User: What surface does this antibody Fv cover on UPF0738 protein BPUM_1088 from Bacillus pumilus?

Target: MQNRIEIAEATLKEDRLILTTKSEEQIQKAKASGQMLVDSDHFAFVYILENEESFSYLILGEDTWAPLKEAMTLDIPVYLAAEGHSLELIQLHQELHYLIDNIKDNANYGDMEEKVKSTFL

Starting design: VH: EVQLVQSGAEVKKPGESLKISCKGSGYTFTDYVIAWVRQMPGKGLEWMGMIYPELGLARYSPSFQGQVTISADKSITTAYLQWSSLKASDTAMYYCARFEKSLEHALRYWGQGTLVTVSS VL: DIVMTQTPLSSPVTLGQPASISCRSSQSLVHSNGDNYLSWLQQRPGQPPRLLIYKASNRASGVPDRFSGSGAGTDFTLKISRVEAEDVGVYYCMQTLRAPYTFGGGTKVEIK

Predicted starting complex, target first:
Amino acid sequence: MQNRIEIAEATLKEDRLILTTKSEEQIQKAKASGQMLVDSDHFAFVYILENEESFSYLILGEDTWAPLKEAMTLDIPVYLAAEGHSLELIQLHQELHYLIDNIKDNANYGDMEEKVKSTFL
Amino acid sequence: EVQLVQSGAEVKKPGESLKISCKGSGYTFTDYVIAWVRQMPGKGLEWMGMIYPELGLARYSPSFQGQVTISADKSITTAYLQWSSLKASDTAMYYCARFEKSLEHALRYWGQGTLVTVSS
Amino acid sequence: DIVMTQTPLSSPVTLGQPASISCRSSQSLVHSNGDNYLSWLQQRPGQPPRLLIYKASNRASGVPDRFSGSGAGTDFTLKISRVEAEDVGVYYCMQTLRAPYTFGGGTKVEIK
Repeated sequence: MQNRIEIAEATLKEDRLILTTKSEEQIQKAKASGQMLVDSDHFAFVYILENEESFSYLILGEDTWAPLKEAMTLDIPVYLAAEGHSLELIQLHQELHYLIDNIKDNANYGDMEEKVKSTFL
Repeated sequence: EVQLVQSGAEVKKPGESLKISCKGSGYTFTDYVIAWVRQMPGKGLEWMGMIYPELGLARYSPSFQGQVTISADKSITTAYLQWSSLKASDTAMYYCARFEKSLEHALRYWGQGTLVTVSS
Repeated sequence: DIVMTQTPLSSPVTLGQPASISCRSSQSLVHSNGDNYLSWLQQRPGQPPRLLIYKASNRASGVPDRFSGSGAGTDFTLKISRVEAEDVGVYYCMQTLRAPYTFGGGTKVEIK
């Protein structure tokens, strides 16, 4: 199932963070849900994108965490972009704060707990 | 038609483990989110959390984070709610419910409920 | 967390008369798409909850037109234009704008 979106590049600008993917087709019709999940087995956060019939899952792996931390610190919006299209990832900061709070000092998350603490806290 | 069928009532003692199930049918299981809702005796409804079955990833209410495990087996179109160690305060009715299409954000279909009784 | 407050807690109503249930949220339930993510559920005695209204004012399939929802932002109302015996039960509002999703405390509708 090709409903997972990987980030090829993270570009921090003064007024926004741009997460670039090669899957322009998936961005064109998607809506940002404002909801996120934790995938502790793969050390990733997942941002939910919504289509009329189903979901797409934006995978925010470890290589995106440092730029995401910086965007949170600067309180600037984060965009998902592909050739000619961009989509603001609404509520990302609020969701990420919520998930990080759930993970910290929680052994149920295994190794992800320490990785999250070292990057975001 | 869309149906959510839950496993039967349970009578347990404190400290025992339990896994209850919610089998979905009549729709594409991985396209929809399943929520678990608790209703303590004589009380209102509480959202416990939900699962995206395609990924097998759950999201929990803070009140239930670390208290239960929500999981799914998409090969048999079934969601689960699980306790590693039950408490008397876990005595309640537990419902599974399916959200409607992703943009409507409504719990349209409900299971019949599973009564869990935990007593010494 | 978005707190949902329902009033009244109990609504005894004479058959055939209207009932009105209020739900207030601690934060706006308006999504960036303009919709209000507020649902109304009915729970008859001994039964699972049943969806009545979604997105504040849309009746779910199979729900009689005597049920109507209105409101926006933080203030919402469910109305039953003529209460029937089968309407006895507890009614809940629920927000699904932001996790954790939360319910109102419930309003018991009973005859008399």

Reply: It covers a face of the target's strands, where hydrophobic Leu37, Ile48, Phe55 and Tyr57 are joined by polar Gln35 and Glu50, and reaches nearby loops and helical residues. All structures and effects here are computed rather than measured, with each effect coming from a comparison of modelled interfaces. Numbering is sequential along each chain.

User: What does heavy-chain R59V+S102R do?

Reply: Arg59 in CDR-H2 forms a salt bridge with target Glu95, hydrogen-bonds to the Met36 backbone and touches Leu37 and Tyr98. Ser102 in CDR-H3 meets target Glu50, Phe55 and the Asn51 backbone. Predicted binding is greatly reduced. Val59 keeps only target Leu37, and Arg102 merely grazes its surroundings. Lost polar anchors are the likely cause, though neither mutation is isolated.

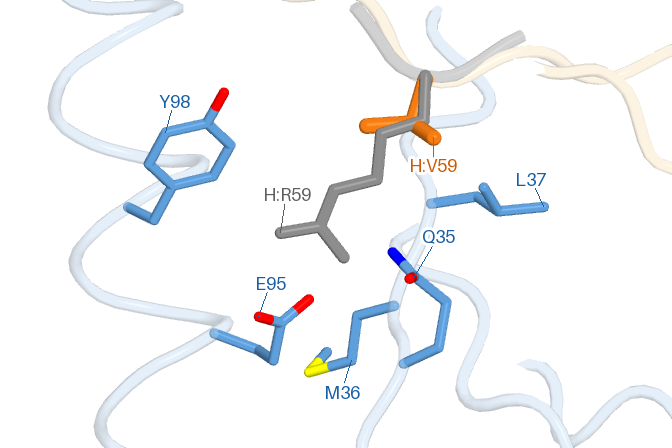
Heavy-chain R59V, old side chain gray and new orange, with target Gln35, Met36, Leu37, Glu95 and Tyr98 in blue. The close-ups each come from a single predicted structure, whose polar contacts are dashed; the text follows the consensus of the predictions, so the two can differ.

User: And heavy-chain G56S+F99R with light-chain N33D?

Reply: None of the original residues, in CDR-H2, CDR-H3 and CDR-L1 respectively, makes steady contact. Predicted binding is essentially unchanged. Arg99 bonds to target Gln35 and pairs with Glu50, but heavy-chain Ser102 loses target Glu50 and Asn51, perhaps cancelling the gain.

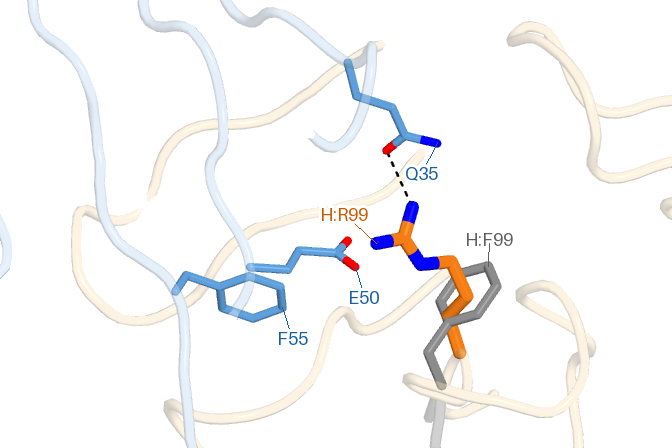
Heavy-chain F99R with target Gln35, Glu50 and Phe55.

User: What about heavy-chain V33T+E104H with light-chain A99V?

Reply: Val33 in CDR-H1 rests against target Phe55, while Glu104 in CDR-H3 and Ala99 in CDR-L3 lack stable partners. The mutant is predicted to be damaging. Thr33 and His104 touch target Phe55 and Val99 reaches target Gln35, but heavy-chain Glu54 and Ser102 lose contacts. Extra polarity beside the phenyl ring may be unfavorable.

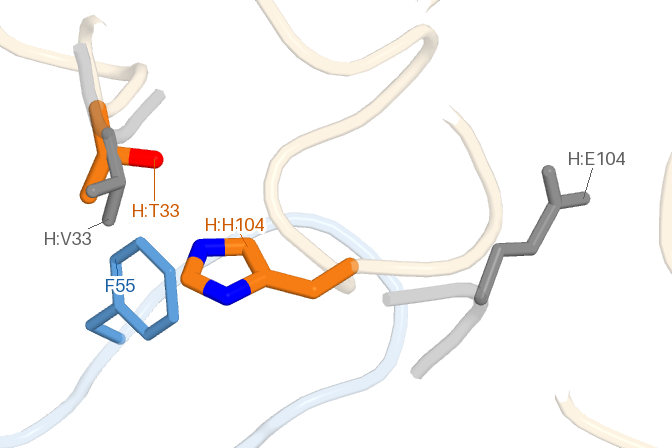
Heavy-chain V33T+E104H with target Phe55.

User: How does heavy-chain K101N with light-chain G34D fare?

Reply: Lys101 in CDR-H3 skims target Glu52 and Glu53; Gly34 in CDR-L1 has no lasting contact. The pair is predicted to be tolerated without gain, so the start remains the running best. Asn101 meets target Phe55 and bonds to the Ser54 backbone, while heavy-chain Ser102 switches partners, possibly an even trade.

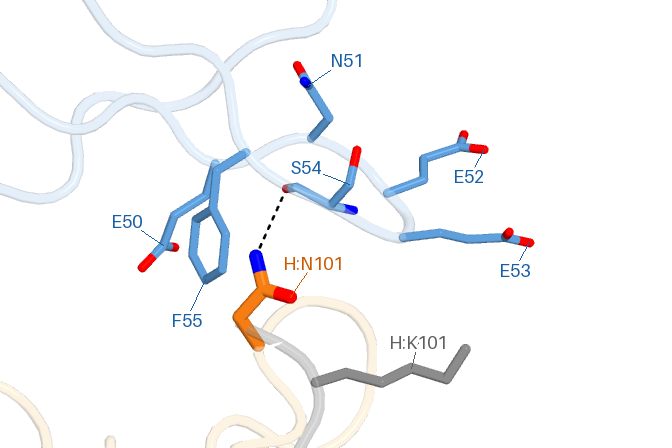
Heavy-chain K101N with target Glu50 through Phe55.

User: And heavy-chain K101H with light-chain S32T?

Reply: Lys101 has those same glancing contacts, and Ser32 in CDR-L1 brushes target Ile90. Predicted binding is slightly improved, making this the running best. His101 lies against target Glu50, Ser54 and Phe55 and bonds to the Asn51 and Ser54 backbones. Thr32 still only brushes target Ile90, so the histidine's compact, hydrogen-bonding ring seems the likelier contributor.

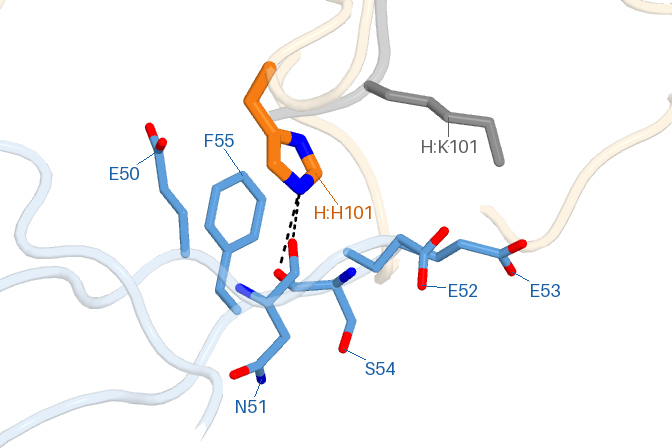
Heavy-chain K101H with target Glu50 through Phe55.

User: What does light-chain A99L do alone?

Reply: Ala99 now just reaches target Gln35 and Glu95. The mutation is predicted to be advantageous and is carried forward. Light-chain Leu99 settles against target Gln35, probably filling space that alanine leaves open.

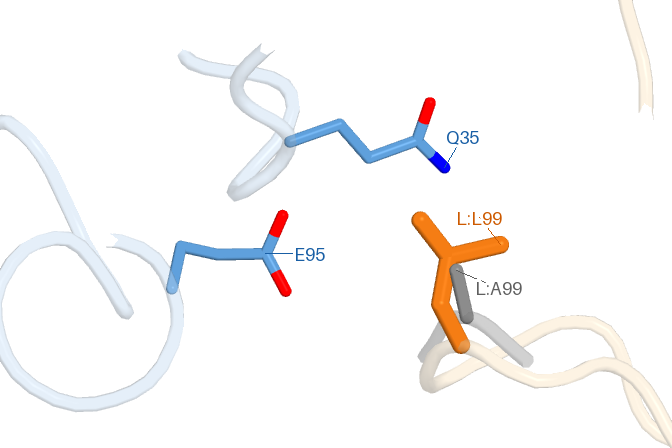
Light-chain A99L with target Gln35 and Glu95.

User: What about heavy-chain L55W with light-chain R98L?

Reply: Leu55 in CDR-H2 touches target Val46 and Tyr57, and Arg98 in CDR-L3 hydrogen-bonds to target Gln91. Predicted binding is sharply reduced. Trp55 spreads onto target Arg4, Leu37, Asp39 and Ile59 as well, but Leu98 cannot keep the hydrogen bond, and heavy-chain His101 loses target Glu50 and Asn51. The bulky ring may push the antibody out of position.

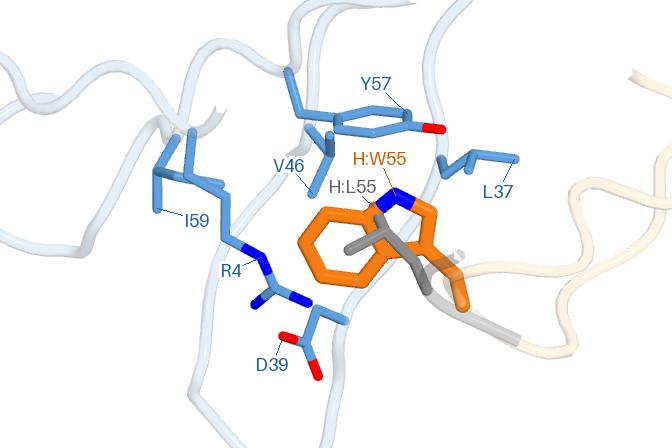
Heavy-chain L55W with target Arg4, Leu37, Asp39, Val46, Tyr57 and Ile59.

User: And heavy-chain L57I+F99V?

Reply: Leu57 in CDR-H2 covers target Leu37 and Asp39; Phe99 has no regular partner. This leaves predicted binding about unchanged, and the mutant is set aside. Ile57 adds target Val38 and Val99 grazes target Phe55, but heavy-chain Tyr52 loses target Gln35 and Phe55, plausibly offsetting that.

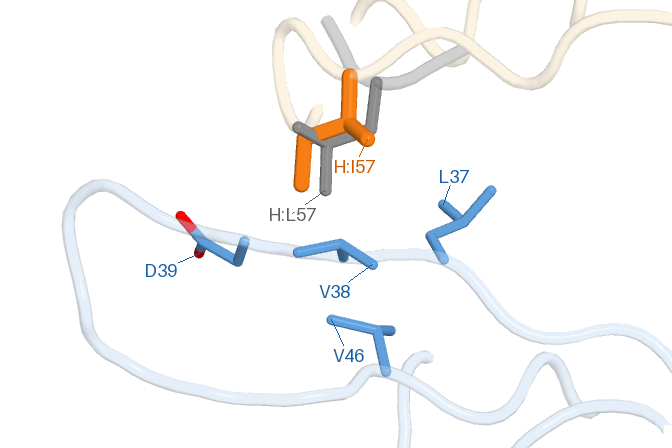
Heavy-chain L57I with target Leu37, Val38, Asp39 and Val46.

User: What happens with heavy-chain H101I and light-chain N58S?

Reply: His101 holds the target's Glu50 to Phe55 stretch through packing and backbone bonds, while Asn58 in CDR-L2 makes no steady contact. The mutant is predicted to be tolerated but is not kept. Ile101 preserves the packing without the bonds. A new bond from heavy-chain His105 to target Glu50 may compensate.

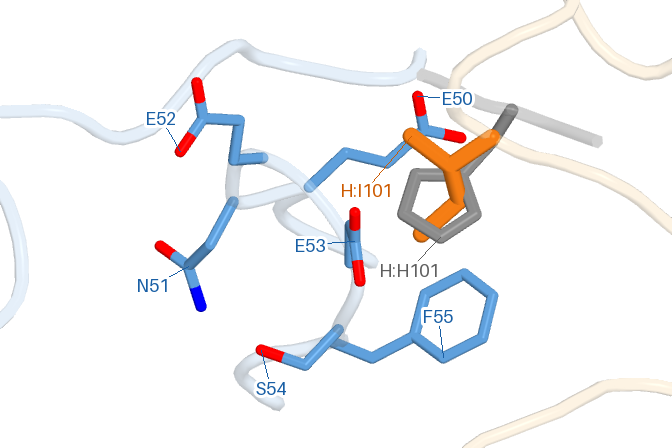
Heavy-chain H101I with target Glu50 through Phe55.

User: And heavy-chain L55Q with light-chain L99N?

Reply: The heavy-chain leucine touches target Val46 and Tyr57, the light-chain one target Gln35. Predicted binding is reduced. Gln55 bonds to target Arg4, and Asn99 to target Gln35 and Glu95, but heavy-chain Tyr52 loses its bond to that glutamine. The new bonds may not repay the cost of stripping water from polar side chains.

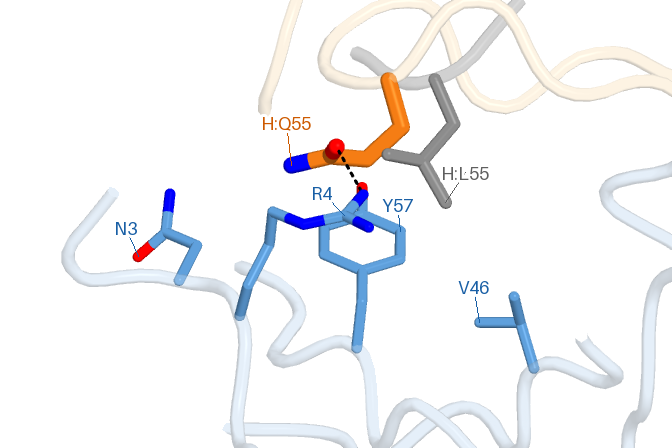
Heavy-chain L55Q with target Asn3, Arg4, Val46 and Tyr57.

User: How about heavy-chain L57I with light-chain N33D+L97T?

Reply: Leu57 sits on target Leu37 and Asp39; neither Asn33 nor Leu97, in CDR-L3, consistently reaches the target. The combination is predicted to be slightly advantageous and becomes the running best. Ile57 keeps the same partners and Thr97 gains none. Asp33 forms a salt bridge with target Lys31, which also bonds to light-chain Tyr37. That pairing may explain the gain, although N33D makes no such bridge in the earlier, neutral mutant, so context seems to matter.

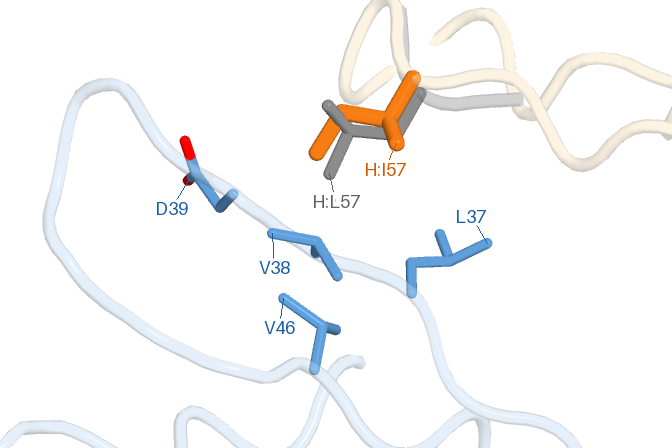
Heavy-chain L57I with target Leu37, Val38, Asp39 and Val46.

User: What does light-chain H31F do?

Reply: His31 in CDR-L1 lightly touches target Ala32, Ser33 and Ile90. Predicted binding is effectively unchanged, so histidine stays. Phe31 leans on target Ile90, but heavy-chain His101 loses its backbone bonds, which may erase any benefit.

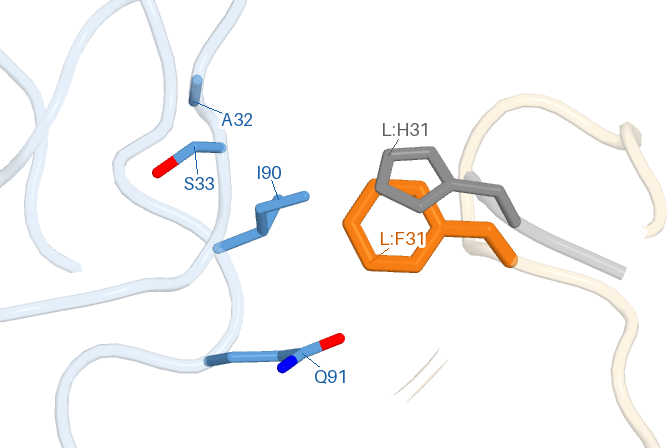
Light-chain H31F with target Ala32, Ser33, Ile90 and Gln91.

User: And heavy-chain V33M+H101I?

Reply: Both original residues touch target Phe55, and His101 also grips target Glu50, Asn51 and Ser54. The mutant is predicted to be severely damaging. Both replacements still touch Phe55, but the histidine's bonds vanish, heavy-chain Tyr52 loses target Phe55, and heavy-chain Asp31 loses target Ser54. Since H101I is tolerated in an earlier background, crowding by methionine is plausible, though unproven.

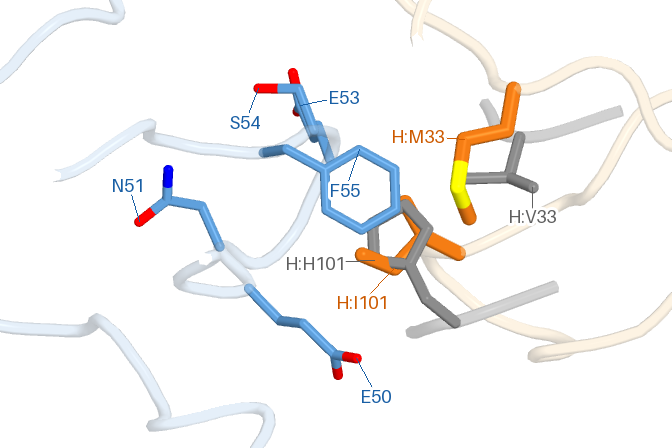
Heavy-chain V33M+H101I with target Glu50, Asn51, Glu53, Ser54 and Phe55.

User: What about heavy-chain L55I+S102K with light-chain R98S?

Reply: Leu55 contacts target Tyr57, Ser102 bonds to the target's Glu52 backbone, and Arg98 now only skims target Gln91. Predicted binding is slightly reduced. Ile55 adds target Arg4, Lys102 adds target Glu53, and Ser98 has no steady partner. Heavy-chain His101 loses its backbone bonds, suggesting that a longer neighbor disturbs it.

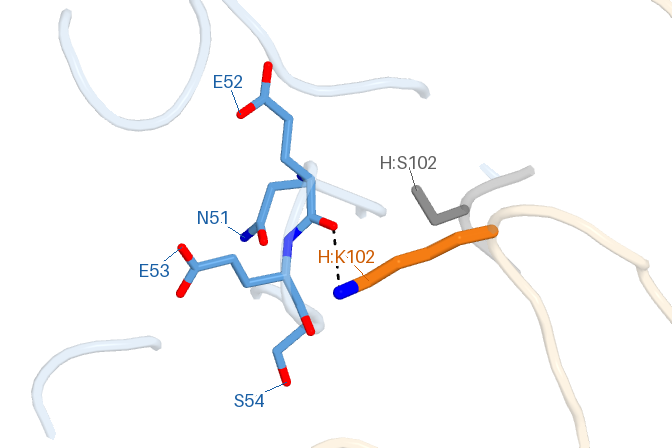
Heavy-chain S102K with target Asn51, Glu52, Glu53 and Ser54.

User: Which design is best overall?

Reply: It carries heavy-chain L57I+K101H and light-chain S32T+N33D+L97T+A99L. Predicted binding is greatly improved over the start, and the interface is modelled with confidence.

Final design: VH: EVQLVQSGAEVKKPGESLKISCKGSGYTFTDYVIAWVRQMPGKGLEWMGMIYPELGIARYSPSFQGQVTISADKSITTAYLQWSSLKASDTAMYYCARFEHSLEHALRYWGQGTLVTVSS VL: DIVMTQTPLSSPVTLGQPASISCRSSQSLVHTDGDNYLSWLQQRPGQPPRLLIYKASNRASGVPDRFSGSGAGTDFTLKISRVEAEDVGVYYCMQTTRLPYTFGGGTKVEIK

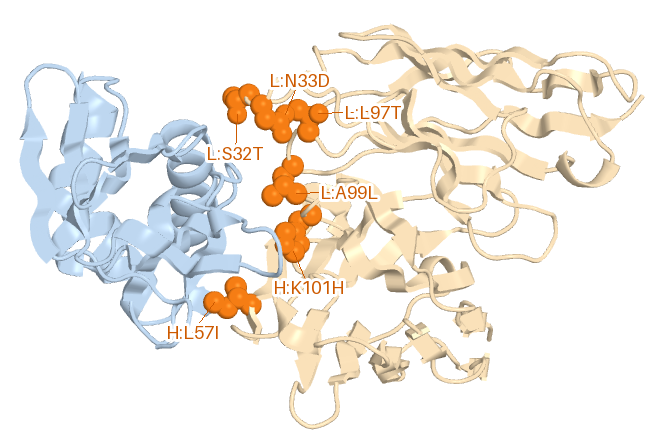
The final complex, target pale blue and binder pale orange, with side chains that differ from the start as orange spheres.

User: What does this target want from a binder?

Reply: The predictions favor modest aliphatic side chains over its strands: heavy-chain Val33 on target Phe55, Leu55 on target Tyr57, and isoleucine or leucine at 57 on target Leu37. Target Gln35 is served by hydrogen bonds from heavy-chain Tyr52 and light-chain Tyr101, plus packing from light-chain Leu99, the only individually isolated gain.

Around that center, they favor heavy-chain Arg59 opposite target Glu95, light-chain Asp33 opposite target Lys31, and heavy-chain His101 with a small Ser102 along the target's Asn51 to Ser54 loop.

They disfavor mutants that remove heavy-chain Arg59, lengthen heavy-chain 102, or put bulkier or polar residues at heavy-chain 33 or 55, though all these warnings come from combined mutations. Extra contacts often bring no predicted benefit when existing ones are lost in exchange.